A binder for this site has to grip short beta strands and loops where many side chains are small or polar, with a few larger hydrophobic ones among them. The chemical problem is how to combine nonpolar packing with hydrogen bonding on so mixed a surface. The target is a C-type lysozyme inhibitor domain-containing protein from Methylopila, and the binder is a nanobody.

Target sequence: MRRFAKGLVALAAVAGSGCAADVRPSLSPSAELADPVRYACNDGSFLSVRFQGDAADVTMVDGEKARLSRLRATSGVRYAADGYDLWSQGDTATWTAKGSPATACLAT

Starting nanobody: QVQLVESGGGSVQPGGSLRLSCVVSGYISSDAFIGWFRQVPGKGLEWVSGINRDDGKTYYADSVKGRFTISQDNAKNTVYLQMNSLKPEDTAMYYCAALYLDYDTKIASAYWGKGTQVTVSS

All structures and binding effects here are predictions from modelled interfaces, not measurements. Residues are numbered sequentially along each chain, without an antibody numbering scheme.

At the outset, the nanobody's CDR3 lies against the target from W87 to T94 and from A102 to L106. CDR1 and CDR2 meet the target's N42–G44 loop, and framework aromatics add further packing. Each mutant is compared with the parent sequence, meaning the best design so far.

## Mutant 1: positions 106 and 109

Q: Would K106->T + S109->F be expected to raise or lower binding relative to the parent sequence?

A: Neither; it likely leaves binding about the same, and the parent stays. CDR3 residue 106 hydrogen-bonds to target T94 through its backbone, which threonine does as readily as lysine. F109, like the serine before it, only grazes target T92, so its ring finds little to cover.

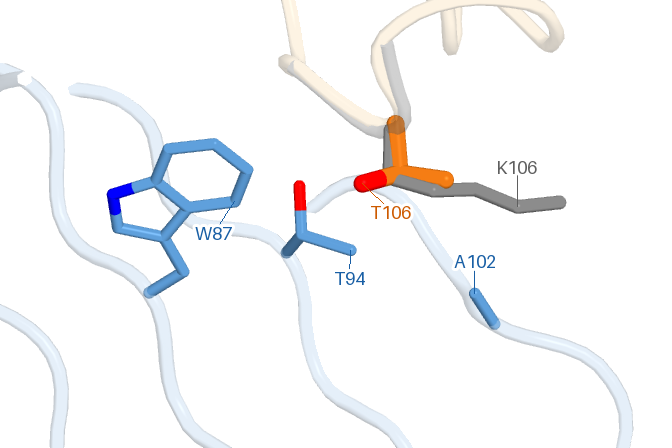
K106->T beside target W87, T94 and A102, with the old side chain gray, the new one orange and target residues blue. In every panel, a dashed line is a polar contact in that particular model; only those that persist from model to model count as bonds in the text.

## Mutant 2: positions 33, 99 and 107

Q: I need a binder at least as good as the parent sequence. Does F33->Y + L99->V + I107->A clear that bar?

A: No, it is predicted to fall short. In CDR1, Y33 still rests on target N42. In CDR3, V99 gives up leucine's contacts with target N42 and C105, while A107 keeps target W87 but loses Q89. The pose shifts. Trimming these nonpolar side chains plausibly costs packing, though the mutations cannot be separated.

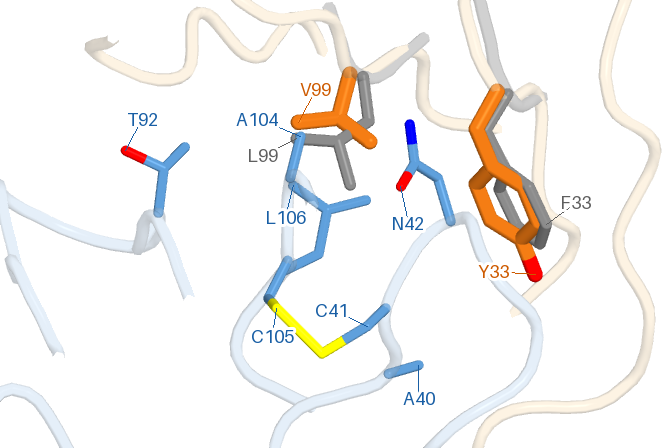
L99->V and F33->Y with target residues including N42, A104, C105 and L106.

## Mutant 3: positions 106, 108 and 110

Q: Is the predicted effect of K106->I + A108->G + A110->Q on affinity enhancing, neutral or detrimental?

A: Strongly detrimental. No reliable bound arrangement emerges, so the new contacts are unknown. In the parent's CDR3, A108 makes backbone hydrogen bonds to target T92 and T94 and sits against A104, while the binder's A110 brushes target T92 and L106. Glycine might loosen this stretch, or glutamine might crowd it.

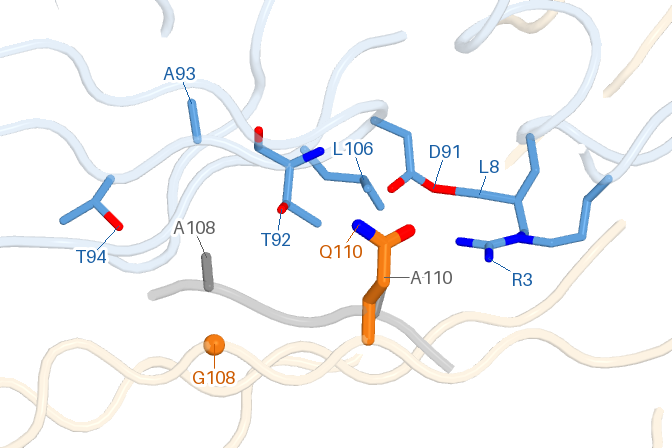
A110->Q and A108->G, laid onto the parent's pose, with target residues including D91, T92, T94 and L106.

## Mutant 4: position 109

Q: Does S109->E reduce the binder's predicted affinity?

A: No, affinity seems steady, and the parent is retained. Glutamate skims target T92 just as serine does. Elsewhere, binder N52 gains a hydrogen bond to the target's N42 backbone and binder A108 meets target A93, without evident benefit.

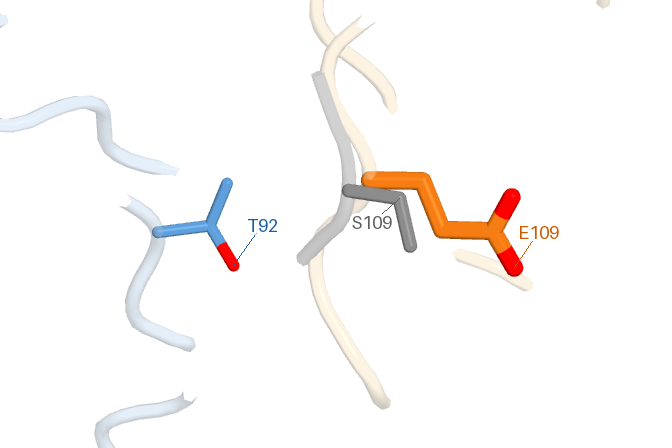
S109->E near target T92, with the old binder laid onto the new pose.

## Mutant 5: position 109

Q: May I ask whether S109->K is bad news for binding?

A: No, the prediction is good news, and this becomes the parent sequence. Lysine still hardly reaches target T92. The pose shifts and binder L101 picks up target A104, but that contact also appears in mutant 1 without a gain. Positive charge may help, since glutamate does not, although no salt bridge accounts for it.

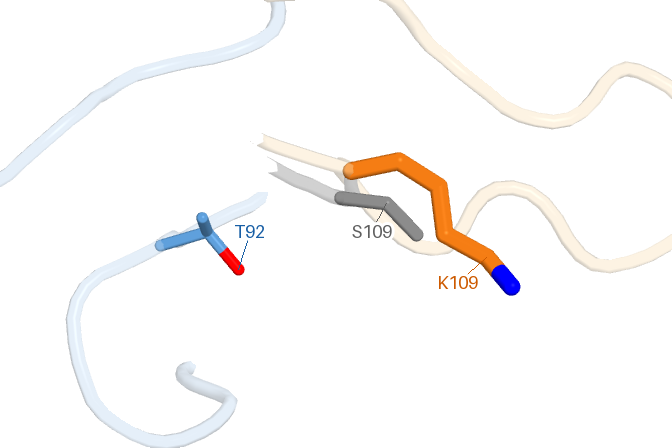
S109->K near target T92.

## Mutant 6: positions 59, 100 and 110

Q: Should Y59->N + Y100->D + A110->H raise or lower binding?

A: Lower it sharply, most likely, and no trustworthy pose is found. In the parent, CDR2's Y59 covers target D43 and G44, while CDR3's Y100 lightly touches target A104. Losing these rings could matter, as could putting a bulky histidine beside target T92 and L106.

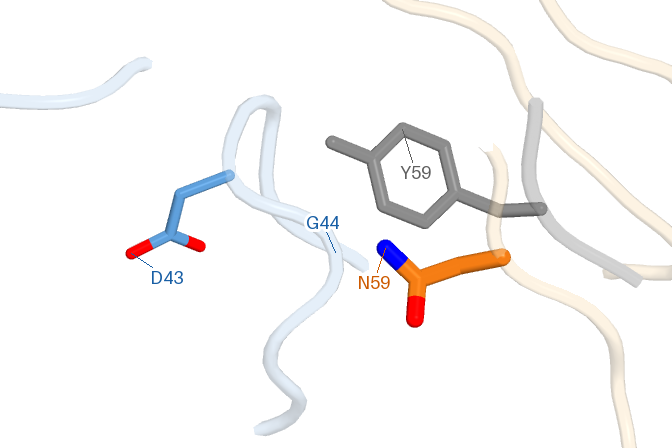
Y59->N beside target D43 and G44.

## Mutant 7: positions 103, 106 and 107

Q: Does Y103->E + K106->G + I107->R at least match the parent sequence?

A: No, its modelled binding is weaker. CDR3 position 103 has no lasting target contact in either form. R107 stays on target W87 and hydrogen-bonds to S75 and Q89, but the pose moves, G106 loses the backbone bond to target T94, and binder L101 leaves that threonine too. The new polar contacts apparently fail to compensate.

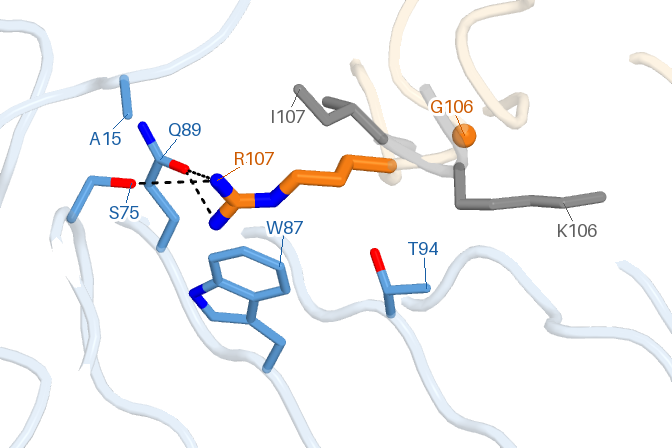
I107->R and K106->G with target residues including S75, W87, Q89 and T94.

## Mutant 8: position 33

Q: How would you classify F33->L: enhancing, neutral or detrimental?

A: Neutral, by prediction, so it is not adopted. Leucine takes over the packing on target N42, suggesting that a ring is not essential here. As the pose adjusts, binder D31 and L99 gain backbone hydrogen bonds to N42, while binder Y59 loses target D43. These changes may offset each other.

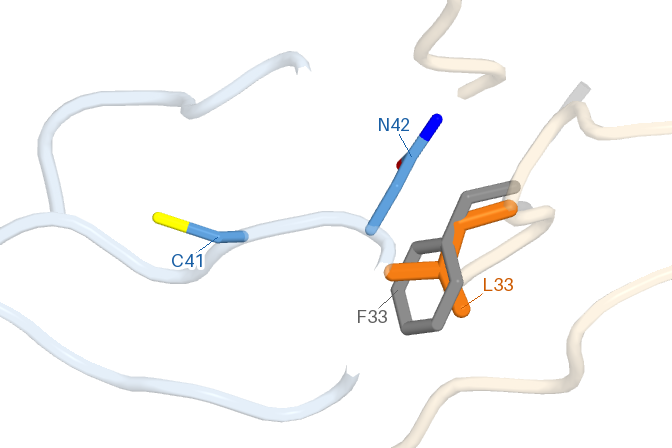
F33->L beside target C41 and N42.

## Mutant 9: positions 54, 103 and 107

Q: Does D54->N + Y103->E + I107->R reduce affinity?

A: Yes, predicted affinity decreases. Neither CDR2 position 54 nor CDR3 position 103 holds a stable contact before or after. R107 again lies on target W87 and hydrogen-bonds to S75 and Q89 in a shifted pose. Arginine is a suspect, but Y103->E is also shared with mutant 7.

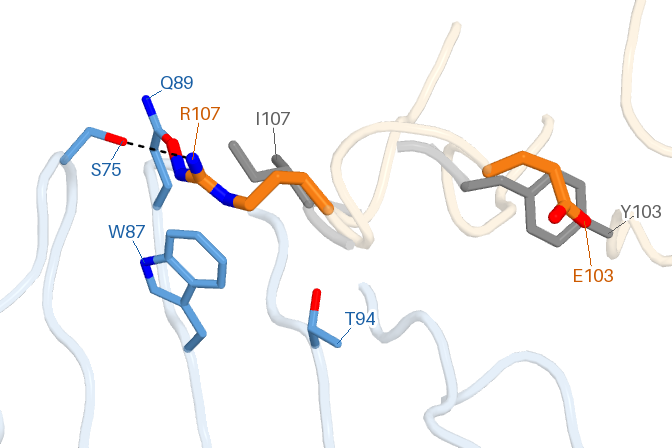
I107->R and Y103->E with target S75, W87, Q89 and T94.

## Mutant 10: positions 33 and 100

Q: Would F33->Y + Y100->W be bad news for the binder?

A: No, it is very good news: predicted binding improves greatly, and both mutations enter the parent sequence. The pose shifts, yet Y33 still lies on target N42 and W100 only brushes target A104, so the contacts leave the gain unexplained. The larger indole might brace CDR3, or the added hydroxyl might suit the polar loop; neither mutation is tested alone.

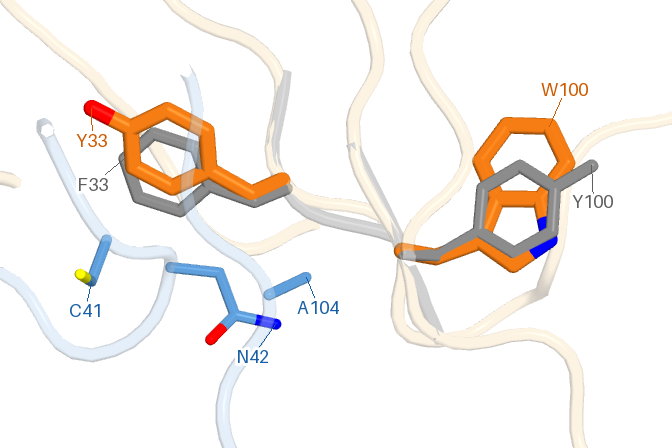
F33->Y and Y100->W with target C41, N42 and A104.

## Mutant 11: positions 106 and 110

Q: Which way would K106->H + A110->H be expected to move binding?

A: Far down, most likely. H106 preserves the backbone bond to target T94. The parent's A110 now packs against target L106, and H110 adds contact with target T92. More contact need not mean a better fit: this space may suit only a small residue, a reading consistent with mutants 3 and 6.

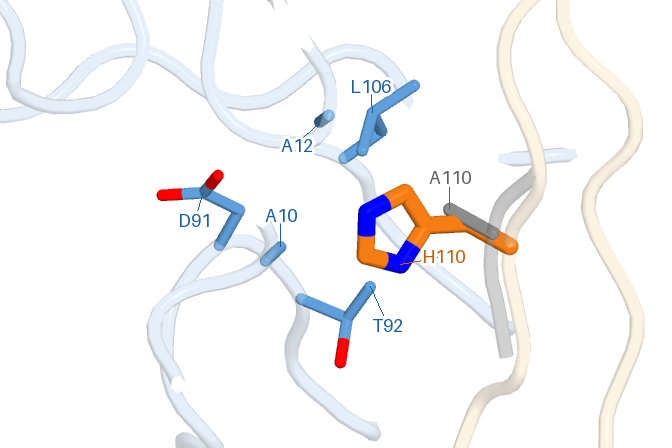
A110->H near target D91, T92 and L106, with the old binder laid onto the new pose.

## Mutant 12: positions 59, 99 and 100

Q: If I need to equal the parent sequence, will Y59->D + L99->F + W100->F do?

A: No, it is predicted to fall far short. F99 extends leucine's reach from target A104–L106 to A40–N42, while F100 remains peripheral. However, D59 loses the tyrosine's packing on target D43 and G44, and binder W47 loses target A40. A carboxylate near D43 may also be repelled, though any of the mutations could contribute.

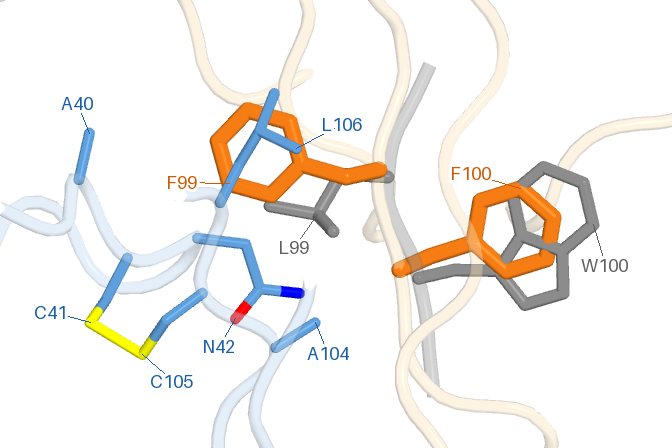
L99->F and W100->F with target A40–N42 and A104–L106.

## Mutant 13: positions 33, 59 and 106

Q: Is Y33->I + Y59->N + K106->V enhancing, neutral or detrimental?

A: Severely detrimental to computed affinity. I33 keeps the contact with target N42, and V106 keeps the backbone bond to target T94. The clearest loss is at N59, which no longer holds target D43 or G44. New contacts between binder L99 and target N42 do not rescue the mutant.

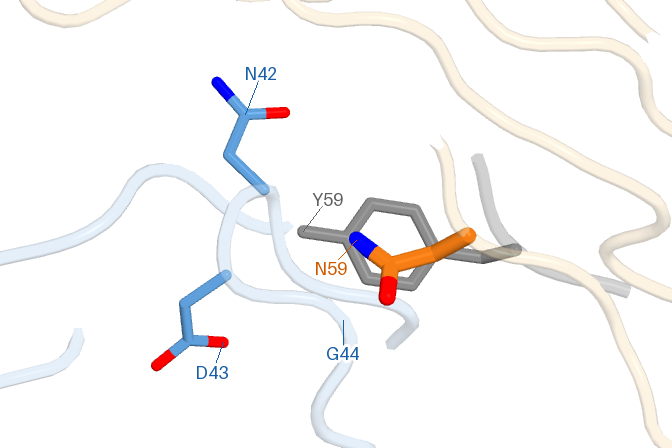
Y59->N beside target N42, D43 and G44.

## Mutant 14: positions 59 and 101

Q: Does Y59->E + L101->I weaken binding?

A: Yes, predicted affinity drops steeply. E59 reaches target G44 but not D43, whose negative charge it shares. In CDR3, I101 keeps target A102, T103 and A104 but loses T94, perhaps because isoleucine branches closer to the backbone than leucine. Either loss could matter.

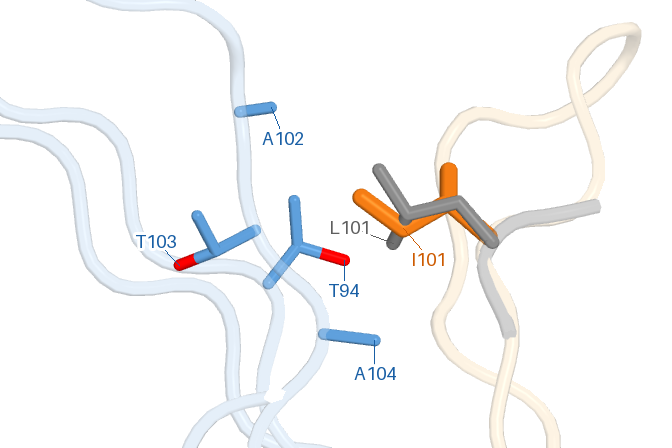
L101->I with target T94, A102, T103 and A104.

## Mutant 15: position 107

Q: Might I ask whether I107->R on its own is bad news?

A: Yes, it is bad news for predicted binding. Arginine retains isoleucine's packing on target W87 and Q89 and even adds a hydrogen bond to Q89. The likely lesson is that a compact hydrocarbon suits the tryptophan surface better than a flexible, charged chain that is costly to strip of water.

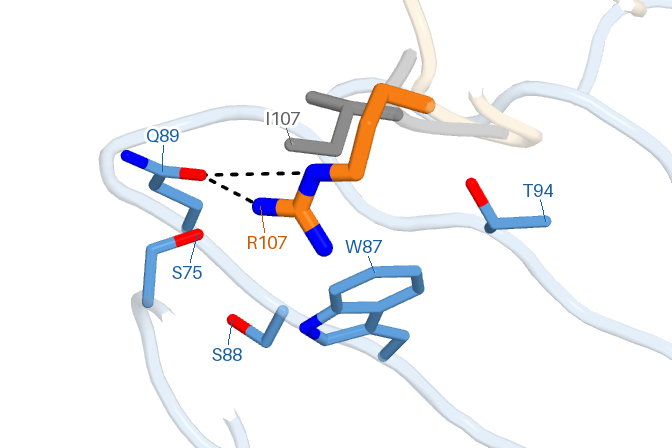
I107->R with target S75, W87, S88, Q89 and T94.

## Mutant 16: position 101

Q: Is L101->N expected to raise or lower binding?

A: Lower it, most likely. Leucine packs across target T94, A102, T103 and A104. Asparagine keeps the A104 packing and trades the rest for hydrogen bonds to T94 and the T103 backbone. Those bonds probably do little more than replace bonds to water, while nonpolar coverage is lost.

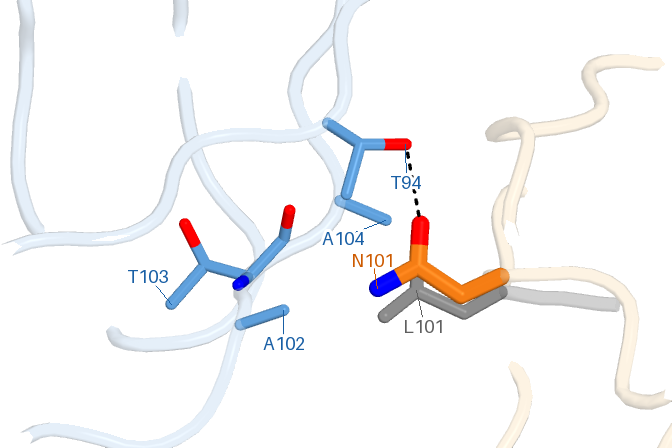
L101->N with target T94, A102, T103 and A104.

## Mutant 17: positions 29, 106 and 109

Q: Does S29->P + K106->G + K109->R meet the standard of the parent sequence?

A: Yes, it is predicted to surpass it, and it becomes the new parent. CDR1 position 29 stays off the target, G106 maintains the backbone bond to target T94, and R109 remains at the fringe of target T92. The contacts offer no explanation. Proline and glycine may favor useful loop shapes, but no single mutation can be credited.

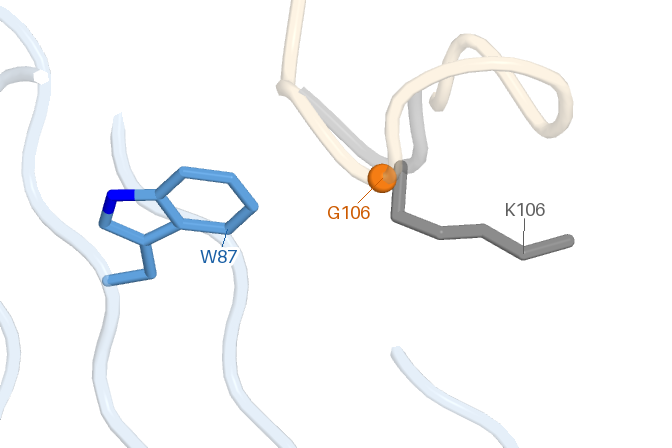
K106->G near target W87.

## Mutant 18: position 59

Q: Does Y59->S count as enhancing, neutral or detrimental?

A: Detrimental to predicted affinity, so the parent stands. Serine loses the packing on target D43 and G44, and binder A110 also loses target L106. Since serine is uncharged and keeps a hydroxyl, the missing ring is the probable cause. Glycine leaves the target's backbone exposed, a natural resting place for a flat aromatic.

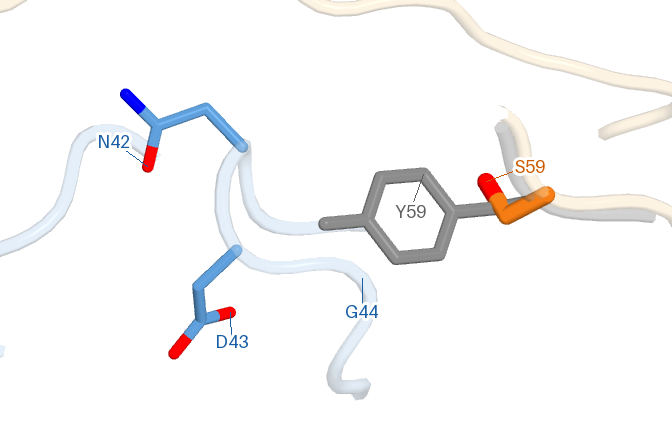
Y59->S beside target N42, D43 and G44.

## What this target wants

The best design is mutant 17, predicted to bind far better than the start, with a confidently modelled interface. It carries S29->P + F33->Y + Y100->W + K106->G + S109->R.

Final nanobody: QVQLVESGGGSVQPGGSLRLSCVVSGYIPSDAYIGWFRQVPGKGLEWVSGINRDDGKTYYADSVKGRFTISQDNAKNTVYLQMNSLKPEDTAMYYCAALWLDYDTGIARAYWGKGTQVTVSS

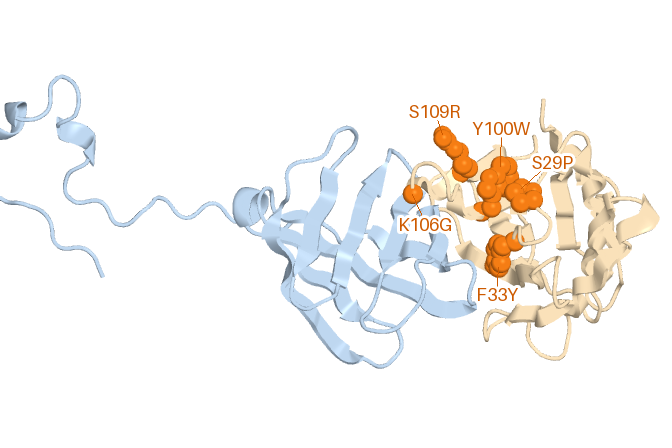
The final complex, with the target pale blue, the binder pale orange and side chains that differ from the start as orange spheres.

The predictions favor keeping the binder's nonpolar contacts: Y59 over target D43 and G44, L101 on target T94 and A102, and I107 against target W87 and Q89. Binder L99 covers target A104–L106 and is best left as leucine, although its replacements are tested only in combinations. Framework F37, L45, W47 and W112, never varied, complete the packing around target A40, F46, L106 and T108.

Binder residues 106 and 108 hold the target's T92–T94 strand through their backbones, and many side chains at 106 preserve that bonding. Alanine appears the safest choice at binder positions 108 and 110. The models also favor the binder's Y33 and W100 as a pair, and a positive side chain at 109, for reasons the contacts do not reveal.

The predictions argue against small polar or acidic residues at binder position 59, probably against bulk at 110, and against exchanging the hydrophobic side chains at 101 and 107 for hydrogen-bonding ones.